User: The target is a cupin domain-containing protein from Alphaproteobacteria, with this sequence: MGGKKLLIVALAAPALFATVTTRAQDNAVHGVARVVLGAALPAAAPGQELSLRRVTFAPKASIPGEVHPGMQVVSVVSGHLGLQVLGGVALVRRVQPDGSMGPQQEVHAGPTALLLNPGDTVVEMETLVLHPFNPDSQPLVVLAASLLQIGKPQSIAIQQPVVIR
The binder is a nanobody, and its starting sequence is: EVQLVESGGGLVQPGGSLRLSCAASGFTFSDYYMAWFRQAPGKEREFVAESDTSGILEYGASVVGRFTMSRDDSKNTVYLQMNSLRAEDTAVYYCAASRGSTLTGRPDYWGQGTLVTVSS

The two are predicted to dock like this:
Amino acid sequence: MGGKKLLIVALAAPALFATVTTRAQDNAVHGVARVVLGAALPAAAPGQELSLRRVTFAPKASIPGEVHPGMQVVSVVSGHLGLQVLGGVALVRRVQPDGSMGPQQEVHAGPTALLLNPGDTVVEMETLVLHPFNPDSQPLVVLAASLLQIGKPQSIAIQQPVVIR
Amino acid sequence: EVQLVESGGGLVQPGGSLRLSCAASGFTFSDYYMAWFRQAPGKEREFVAESDTSGILEYGASVVGRFTMSRDDSKNTVYLQMNSLRAEDTAVYYCAASRGSTLTGRPDYWGQGTLVTVSS
């Protein structure tokens, strides 16, 4: 069994209070651009909207905690996706050295973030609360296929967990 | 009463620029996605751009790289800077507000529109 559950990036020590240093240092860099590549109202899923977006994170850009009113499937195109699960479960598959997709792995909420490589995929269930970010000095590009409830916010901002000690 | 009032439309030559504004009132502006749509003669209304409540922007593929949307919550206003305009950008441009994103044109509120004509 050669499958790894996930690449773990430790962001904070457990059991320690980490001071939120300042709101100025935590100012979200909203260098996130989304380009809608297609959208439709599928007859098979009334009340929902199917869409495909190309999402570009500028170097070091991040989205604070968010939840979607539906499901997304995300594929990393270029760069590396940092992903912290703040609530719920993400379903991750990693591209293998031979180009095939590895087994689906569950990623649960916790203080560590995953680092996802080009070709890796994430299924975001409708109750997932996530913090995606670009850890690199190069642009991150992902494709996001979404099936979301019509008339609901596409992304509902959630207060970032404060690691205060 | 909700109002969305667009302004800034007009006649411009190909390659020119225009800046549209939409002043909003009658709802809590910071709780709403704001969007721009357009409708050319004989065509369906087309998504142009939107801003979520945090200011994150989305663009239609036909305008990305040429149009820039911005949002000023302190003035209850959104803007659309349109550069490198082309004849196919000729349309009535509508401001829209919604509690959530709808790329297929089902917002909660529409403005009356402002006409942009790109013609030599």
All structures here are computed, and each change in binding is likewise a prediction, not a measurement.
Numbering simply runs along each chain. Take P107A first, in the binder's CDR3 loop. What does it do?

Model: P107A scores above the parent sequence in predicted binding, so it is carried forward. Neither Pro107 nor Ala107 makes a lasting contact with the target, so there is no direct interaction to credit. The modelled binder does shift its placement. Replacing proline usually gives a loop more freedom, which may help CDR3 settle, but the contacts don't prove it.

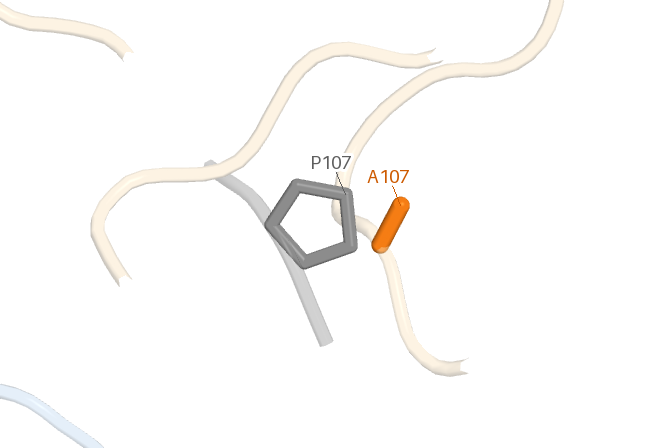
P107A in the binder's CDR3, old side chain gray and new one orange, with no target residue close enough to be drawn. These views use one predicted model apiece and draw its polar contacts as dashes; the text counts only contacts that most of the models share.

User: With Ala107 in place, what about D52T in CDR2?

Model: This variant falls far below the parent sequence, and Asp52 stays. In the parent's model, Asp52 only brushes the target's Gln154 and Ser155, both in a loop. With Thr52, the prediction no longer settles on a reliable placement. The substitution removes a negative charge from a binder that faces several target arginines, which may matter, though such light contacts don't explain so large a drop.

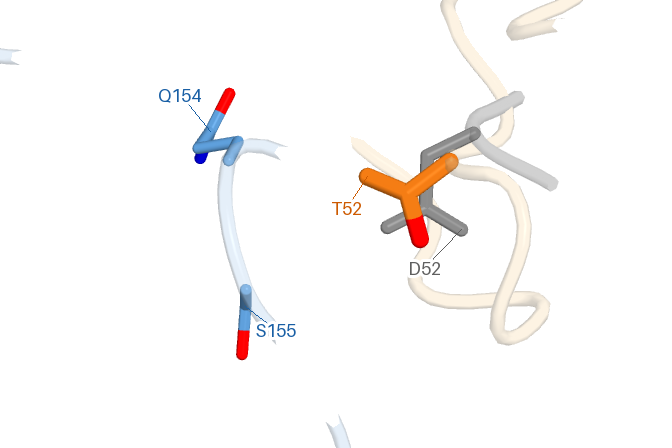
D52T beside the target's Gln154 and Ser155.

User: Further along CDR2, how does Y59K fare?

Model: It scores far below the parent sequence and is not kept. Tyr59 sits where the binder's backbone pairs with the backbone of the target's Arg34 and Val36, on a strand. The Lys59 model has no dependable placement, so that pairing can't be counted on. One plausible reason is charge: lysine brings a positive group close to Arg34, which is also positive.

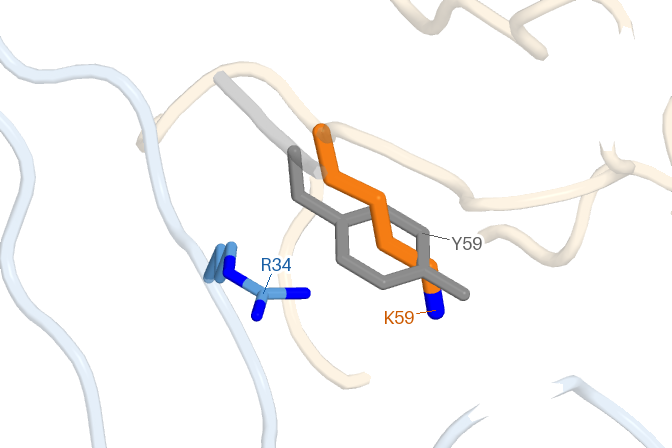
Y59K near the target's Arg34.

User: Suppose position 59 stays aromatic, with Y59W, while I56D is made alongside it. Where does that variant land?

Model: Below the parent sequence, though not by the widest of margins, so neither substitution is kept. Trp59 keeps the backbone pairing with the target's Arg34 and Val36 and adds contact with Asn27, on a helix. Ile56 had been resting against Arg34; Asp56 gives that up for a slight touch on Val29. The loss of a greasy side chain at 56 may contribute, but the pair is tested together, so neither change can be blamed alone.

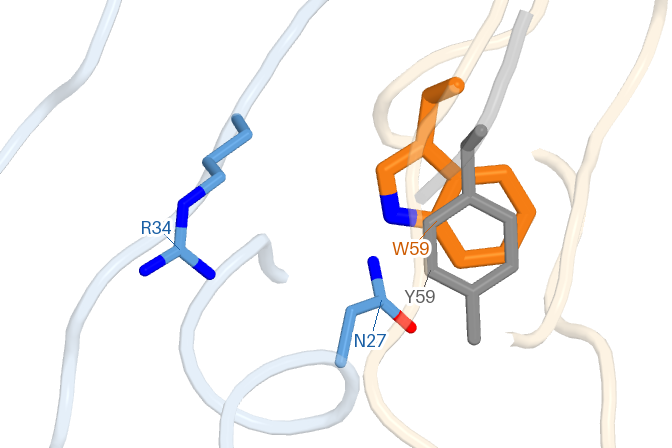
Y59W, from the variant that also carries I56D, near the target's Asn27 and Arg34.

User: Moving to CDR3, what happens with L103W?

Model: The predicted binding drops far below that of the parent sequence, which remains in place. Leu103 lies against the target's Val36, one greasy side chain meeting another. Tryptophan is greasy too, but much larger, and the model with it gives no trustworthy placement. The likeliest reading is that the space near Val36 doesn't readily take the extra bulk.

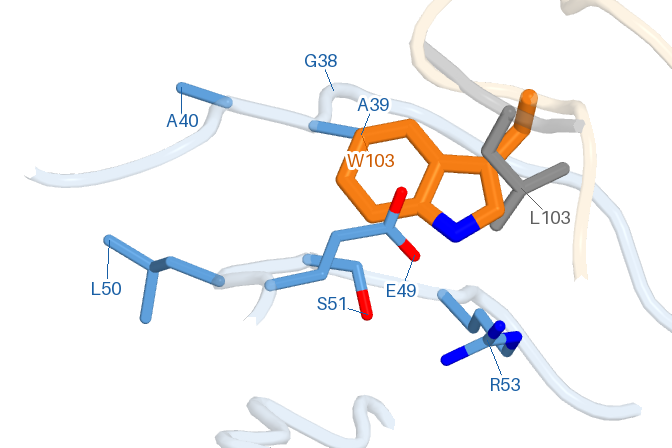
L103W laid onto the parent's pose, near the target's Ala39, Ala40, Glu49 and Arg53.

User: And a variant with two substitutions, D52F and T104Y?

Model: It also scores far below the parent sequence, so Asp52 and Thr104 both stay. Thr104, in CDR3, is in close contact with the target's Ala39, Ala40, Leu41 and Glu49, while Asp52 makes only light contact with Gln154 and Ser155. Neither new aromatic residue has a placement the prediction can stand behind. Both are far larger than what they replace, so crowding is a fair suspicion, but the result can't be divided between them.

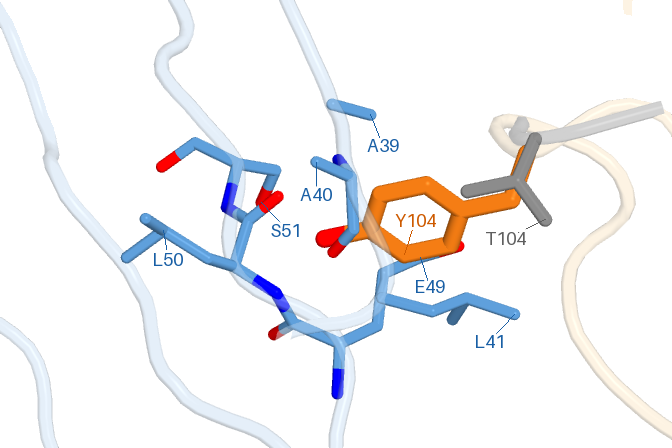
T104Y, from the variant that also carries D52F, laid onto the parent's pose near the target's Ala39, Ala40, Leu41 and Glu49.

User: Back to position 103. Glutamine is closer to leucine in size, so how does L103Q do?

Model: L103Q, too, is far below the parent sequence, and Leu103 is retained. The contact at stake is again the one with the target's Val36, and again the variant lacks a credible modelled placement. Since glutamine is not much bigger than leucine, polarity is the more likely problem here: it puts a polar group where a greasy one met valine.

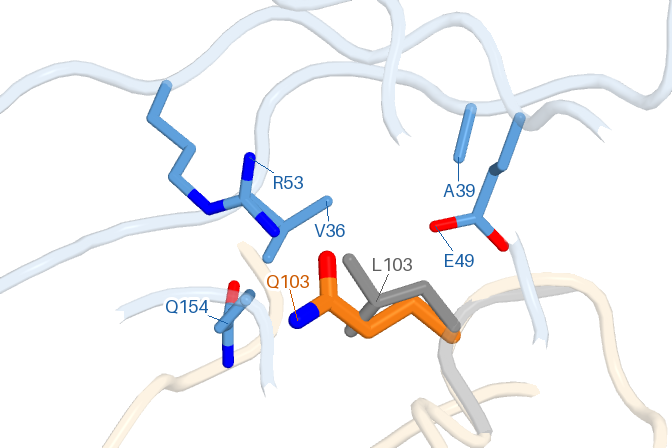
L103Q laid onto the parent's pose, near the target's Val36, Ala39, Glu49 and Arg53.

User: What does R106F do, near the end of CDR3?

Model: It scores below the parent sequence and is set aside. Arg106 makes only a marginal contact with the target's Leu41, and Phe106 makes none that lasts. The binder shifts, and its Ser101 picks up a hydrogen bond and close contact with the target's Gln154. Those gains don't lift the predicted binding, and the listed contacts don't show clearly why it falls.

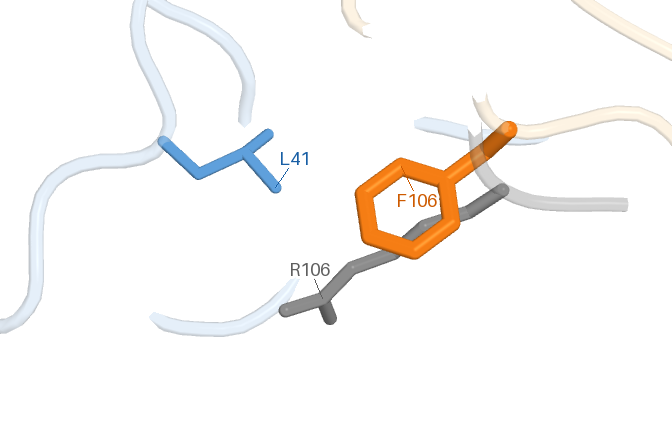
R106F near the target's Leu41.

User: How about T53Q in CDR2, where a longer polar side chain might reach the target?

Model: It does reach, yet the variant scores below the parent sequence and Thr53 stays. Thr53 has no lasting contact in the parent's model. Gln53 forms a hydrogen bond to the backbone of the target's Gly151 and rests against Pro153. On contacts alone this looks like an improvement, so they don't explain the lower prediction. An added hydrogen bond is no guarantee of a better binder.

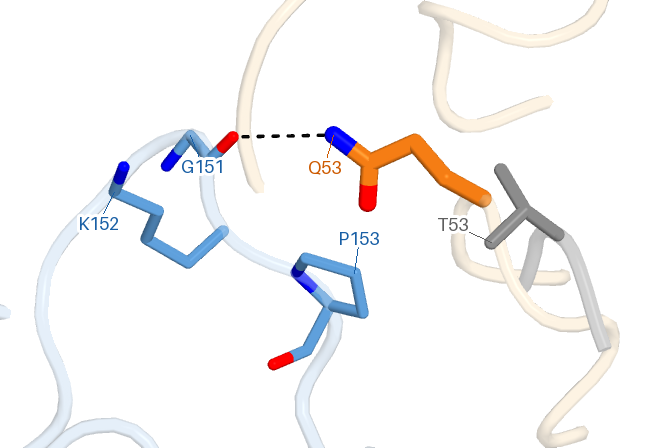
T53Q near the target's Gly151, Lys152 and Pro153.

User: Next come S54G in CDR2 and G100E in CDR3, made together. What is the result?

Model: The pair scores above the parent sequence, and both substitutions are carried forward. Ser54 has no lasting contact, and Gly54 just grazes the target's Pro153. The larger change is at 100, where glycine's faint touch on Ile150 becomes firm contact from Glu100. The binder also shifts, and Thr104 loses its contact with Leu41. Glu100's longer side chain may help by covering Ile150, but nothing here separates its effect from that of Gly54.

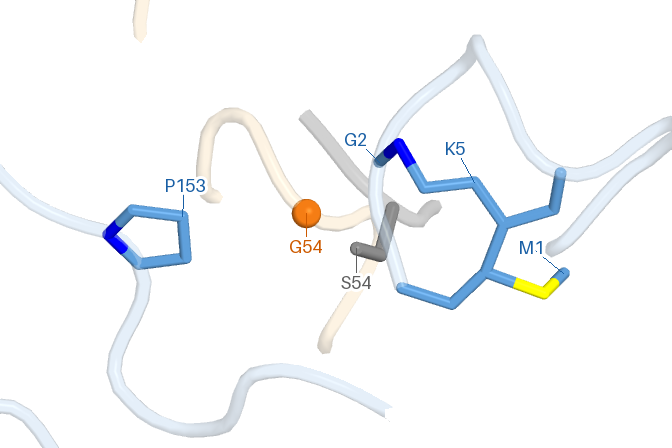
S54G, from the variant that also carries G100E, near the target's Met1, Gly2, Lys5 and Pro153.

User: The parent sequence now has Gly54 next to Gly55. What if both are replaced, with G54R and G55N?

Model: That variant lands far below the parent sequence, and both glycines stay. In the parent, Gly54 lightly meets the target's Pro153, and Gly55 lightly meets Ala24 and Asn27. With Arg54 and Asn55 the model finds no placement worth relying on. Arginine adds both bulk and charge where there was no side chain at all, which may be hard to accommodate, but the two changes are not tested apart.

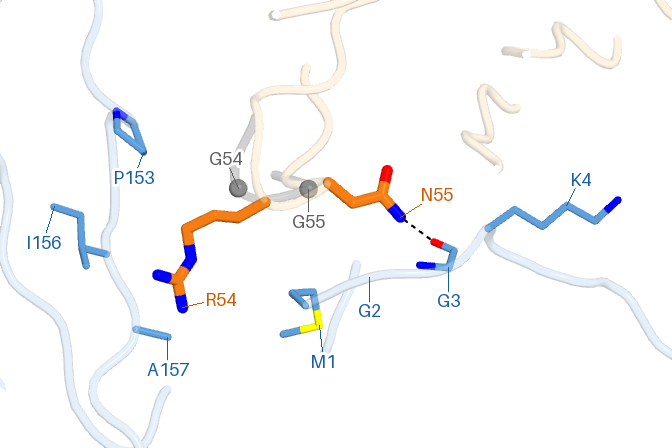
G54R and G55N near the target's Met1, Gly2, Pro153 and Ile156.

User: In CDR1, Y33F takes away just a hydroxyl group. Does that matter?

Model: It does: Y33F scores above the parent sequence and is carried forward. Tyr33 lies against the target's Gly151 and hydrogen-bonds to the backbone of Lys152. Phe33 gives up that hydrogen bond but keeps its contact with Gly151 and now lies against Lys152 as well. Elsewhere, Thr104 regains contact with Leu41. The prediction suggests that the aromatic ring is worth more here than the hydroxyl.

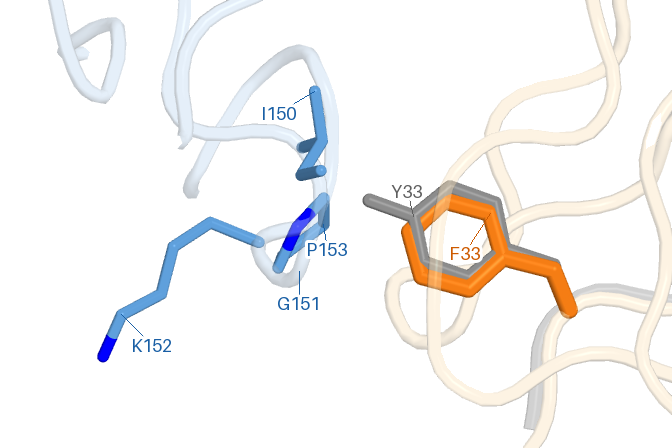
Y33F near the target's Ile150, Gly151, Lys152 and Pro153.

User: Then is the ring itself needed? What does F33Q show?

Model: F33Q is far below the parent sequence, so Phe33 remains. The ring's contacts with the target's Gly151 and Lys152 have no reliable counterpart in the glutamine model. Glutamine is polar and has no ring, and either feature could be the cause. Along with Y33F, this supports an aromatic residue at 33.

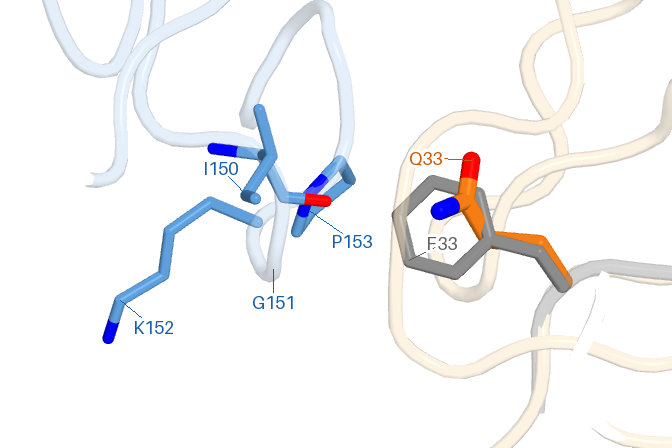
F33Q laid onto the parent's pose, near the target's Ile150, Gly151, Lys152 and Pro153.

User: Gly55 has been replaced only in company so far. What does G55M do by itself?

Model: It scores level with the parent sequence, which is therefore left unchanged. Gly55 has no lasting contact in the parent's current model, whereas Met55 lies against the target's Arg23, on a helix. That new contact brings no predicted gain, but the longer side chain brings no penalty either. Position 55 can evidently accept some size.

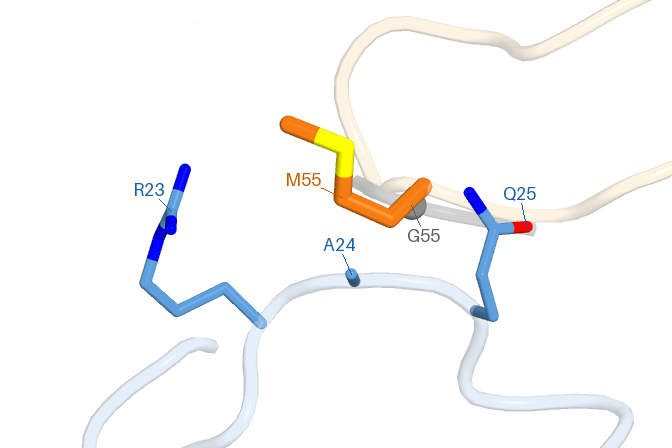
G55M near the target's Arg23, Ala24 and Gln25.

User: Now G54S, returning serine to 54, together with T104Y. How does this pair score?

Model: Far below the parent sequence, so Gly54 and Thr104 are kept. The binder adopts a different pose. Tyr104 hydrogen-bonds to the target's Glu49 and touches Ile150 and Gly151, but the contacts Thr104 made with Ala39, Ala40 and Leu41 are gone. Ser54 pairs backbone to backbone with Val29. Tyrosine's size may be what forces the move away from the alanines, though Ser54 changes at the same time.

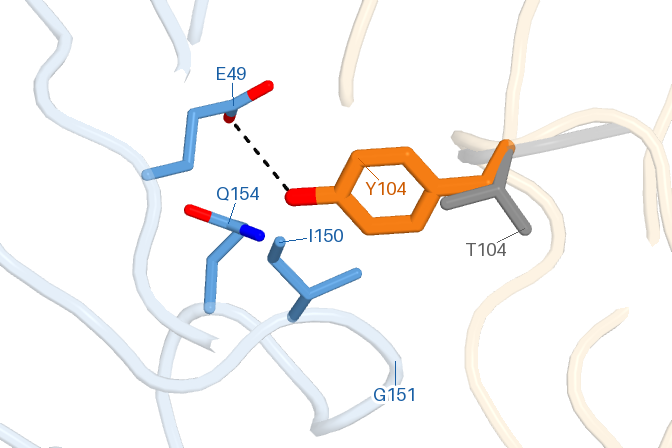
T104Y, from the variant that also carries G54S, with the old binder laid onto the new pose near the target's Glu49, Ile150 and Gly151.

User: One more aromatic residue for position 103: what about L103Y?

Model: L103Y scores far below the parent sequence and is not adopted. Leu103 now touches both Val36 and Glu49 of the target, and the tyrosine variant has no convincing modelled placement. Tyrosine is bulkier than leucine and carries a polar hydroxyl, so it may share the drawbacks suggested for both tryptophan and glutamine.

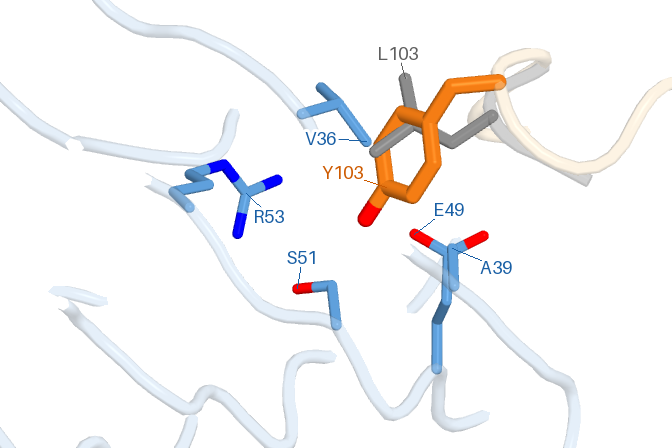
L103Y laid onto the parent's pose, near the target's Val36, Ala39, Glu49 and Arg53.

User: In CDR2, what about I56V with E58R?

Model: The double variant is far below the parent sequence, and neither change is retained. Ile56 contacts the target's Arg34 and Ser155. Glu58 forms a salt bridge with Arg53 and also lies against Val36. Arg58 would set positive against positive at Arg53, a likely source of trouble. The model is too uncertain to show what happens, and I56V is not tested separately, so its share is unknown.

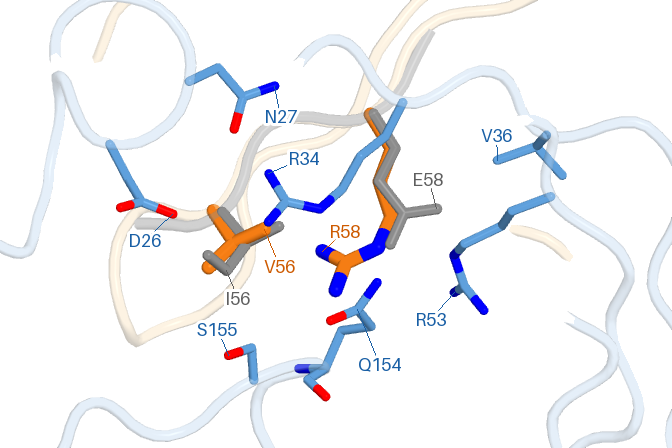
E58R and I56V laid onto the parent's pose, near the target's Arg34, Val36, Arg53 and Ser155.

User: And S101A in CDR3, which removes only a small polar group?

Model: It scores far below the parent sequence, so Ser101 stays. Ser101 hydrogen-bonds to the target's Glu49, pairs backbone to backbone with Ile150 and rests against that residue. Ala101 keeps only the backbone pairing, and the binder shifts. Alanine can't replace the hydroxyl's hydrogen bonding, so the lost link to Glu49 is a reasonable explanation.

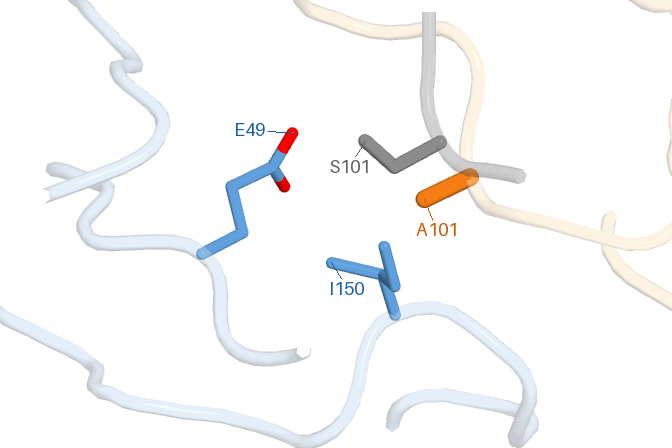
S101A near the target's Glu49 and Ile150.

User: Which sequence is the overall best, then?

Model: It is the parent sequence that carries P107A, S54G, G100E and Y33F, and its predicted binding is far better than that of the starting nanobody. Its sequence is: EVQLVESGGGLVQPGGSLRLSCAASGFTFSDYFMAWFRQAPGKEREFVAESDTGGILEYGASVVGRFTMSRDDSKNTVYLQMNSLRAEDTAVYYCAASRESTLTGRADYWGQGTLVTVSS

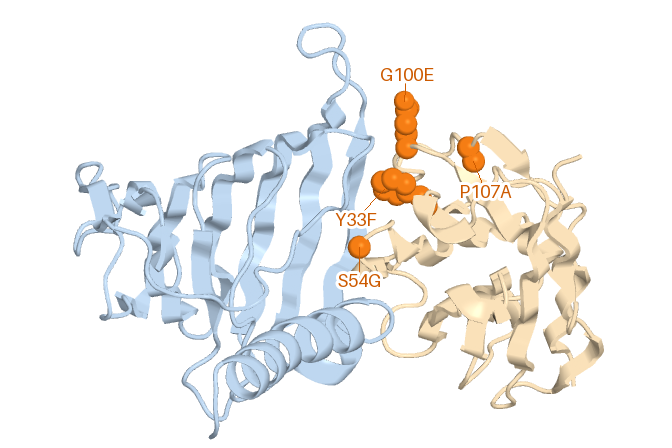
The whole complex, target pale blue and binder pale orange, with the changed side chains at 33, 54, 100 and 107 as orange spheres.

User: What does this target want from a binder?

Model: The predictions favor a binder that covers the strand residues Arg34, Val36, Ala39, Ala40, Glu49 and Arg53 along with the loop from Ile150 to Ser155.

At 33, they favor an aromatic side chain against Gly151 and Lys152: phenylalanine scores above tyrosine, and glutamine far below. At 103, leucine suits Val36, while tryptophan, tyrosine and glutamine all fall far short, so both added bulk and added polarity look risky. At 101, serine is favored for its link to Glu49.

Charge deserves equal care. Glu58 pairs with Arg53, and reversing that charge is a poor bet, although it is tested only alongside I56V. Asp52 is best kept, since threonine alone does badly there. At 59, lysine is strongly disfavored; tryptophan is less clear, having been tried only with I56D.

Small residues suit some places. Thr104 fits beside Ala39, Ala40 and Leu41, and both variants with tyrosine there score far lower, each with a second change. Gly54 and Glu100 are favored as a pair, with their separate shares unknown. Position 55 tolerates methionine without gaining from it.

Finally, contacts are only a guide. T53Q adds them and scores lower, while P107A touches nothing and scores higher. The predictions favor keeping the central contacts intact over adding new ones at the edges.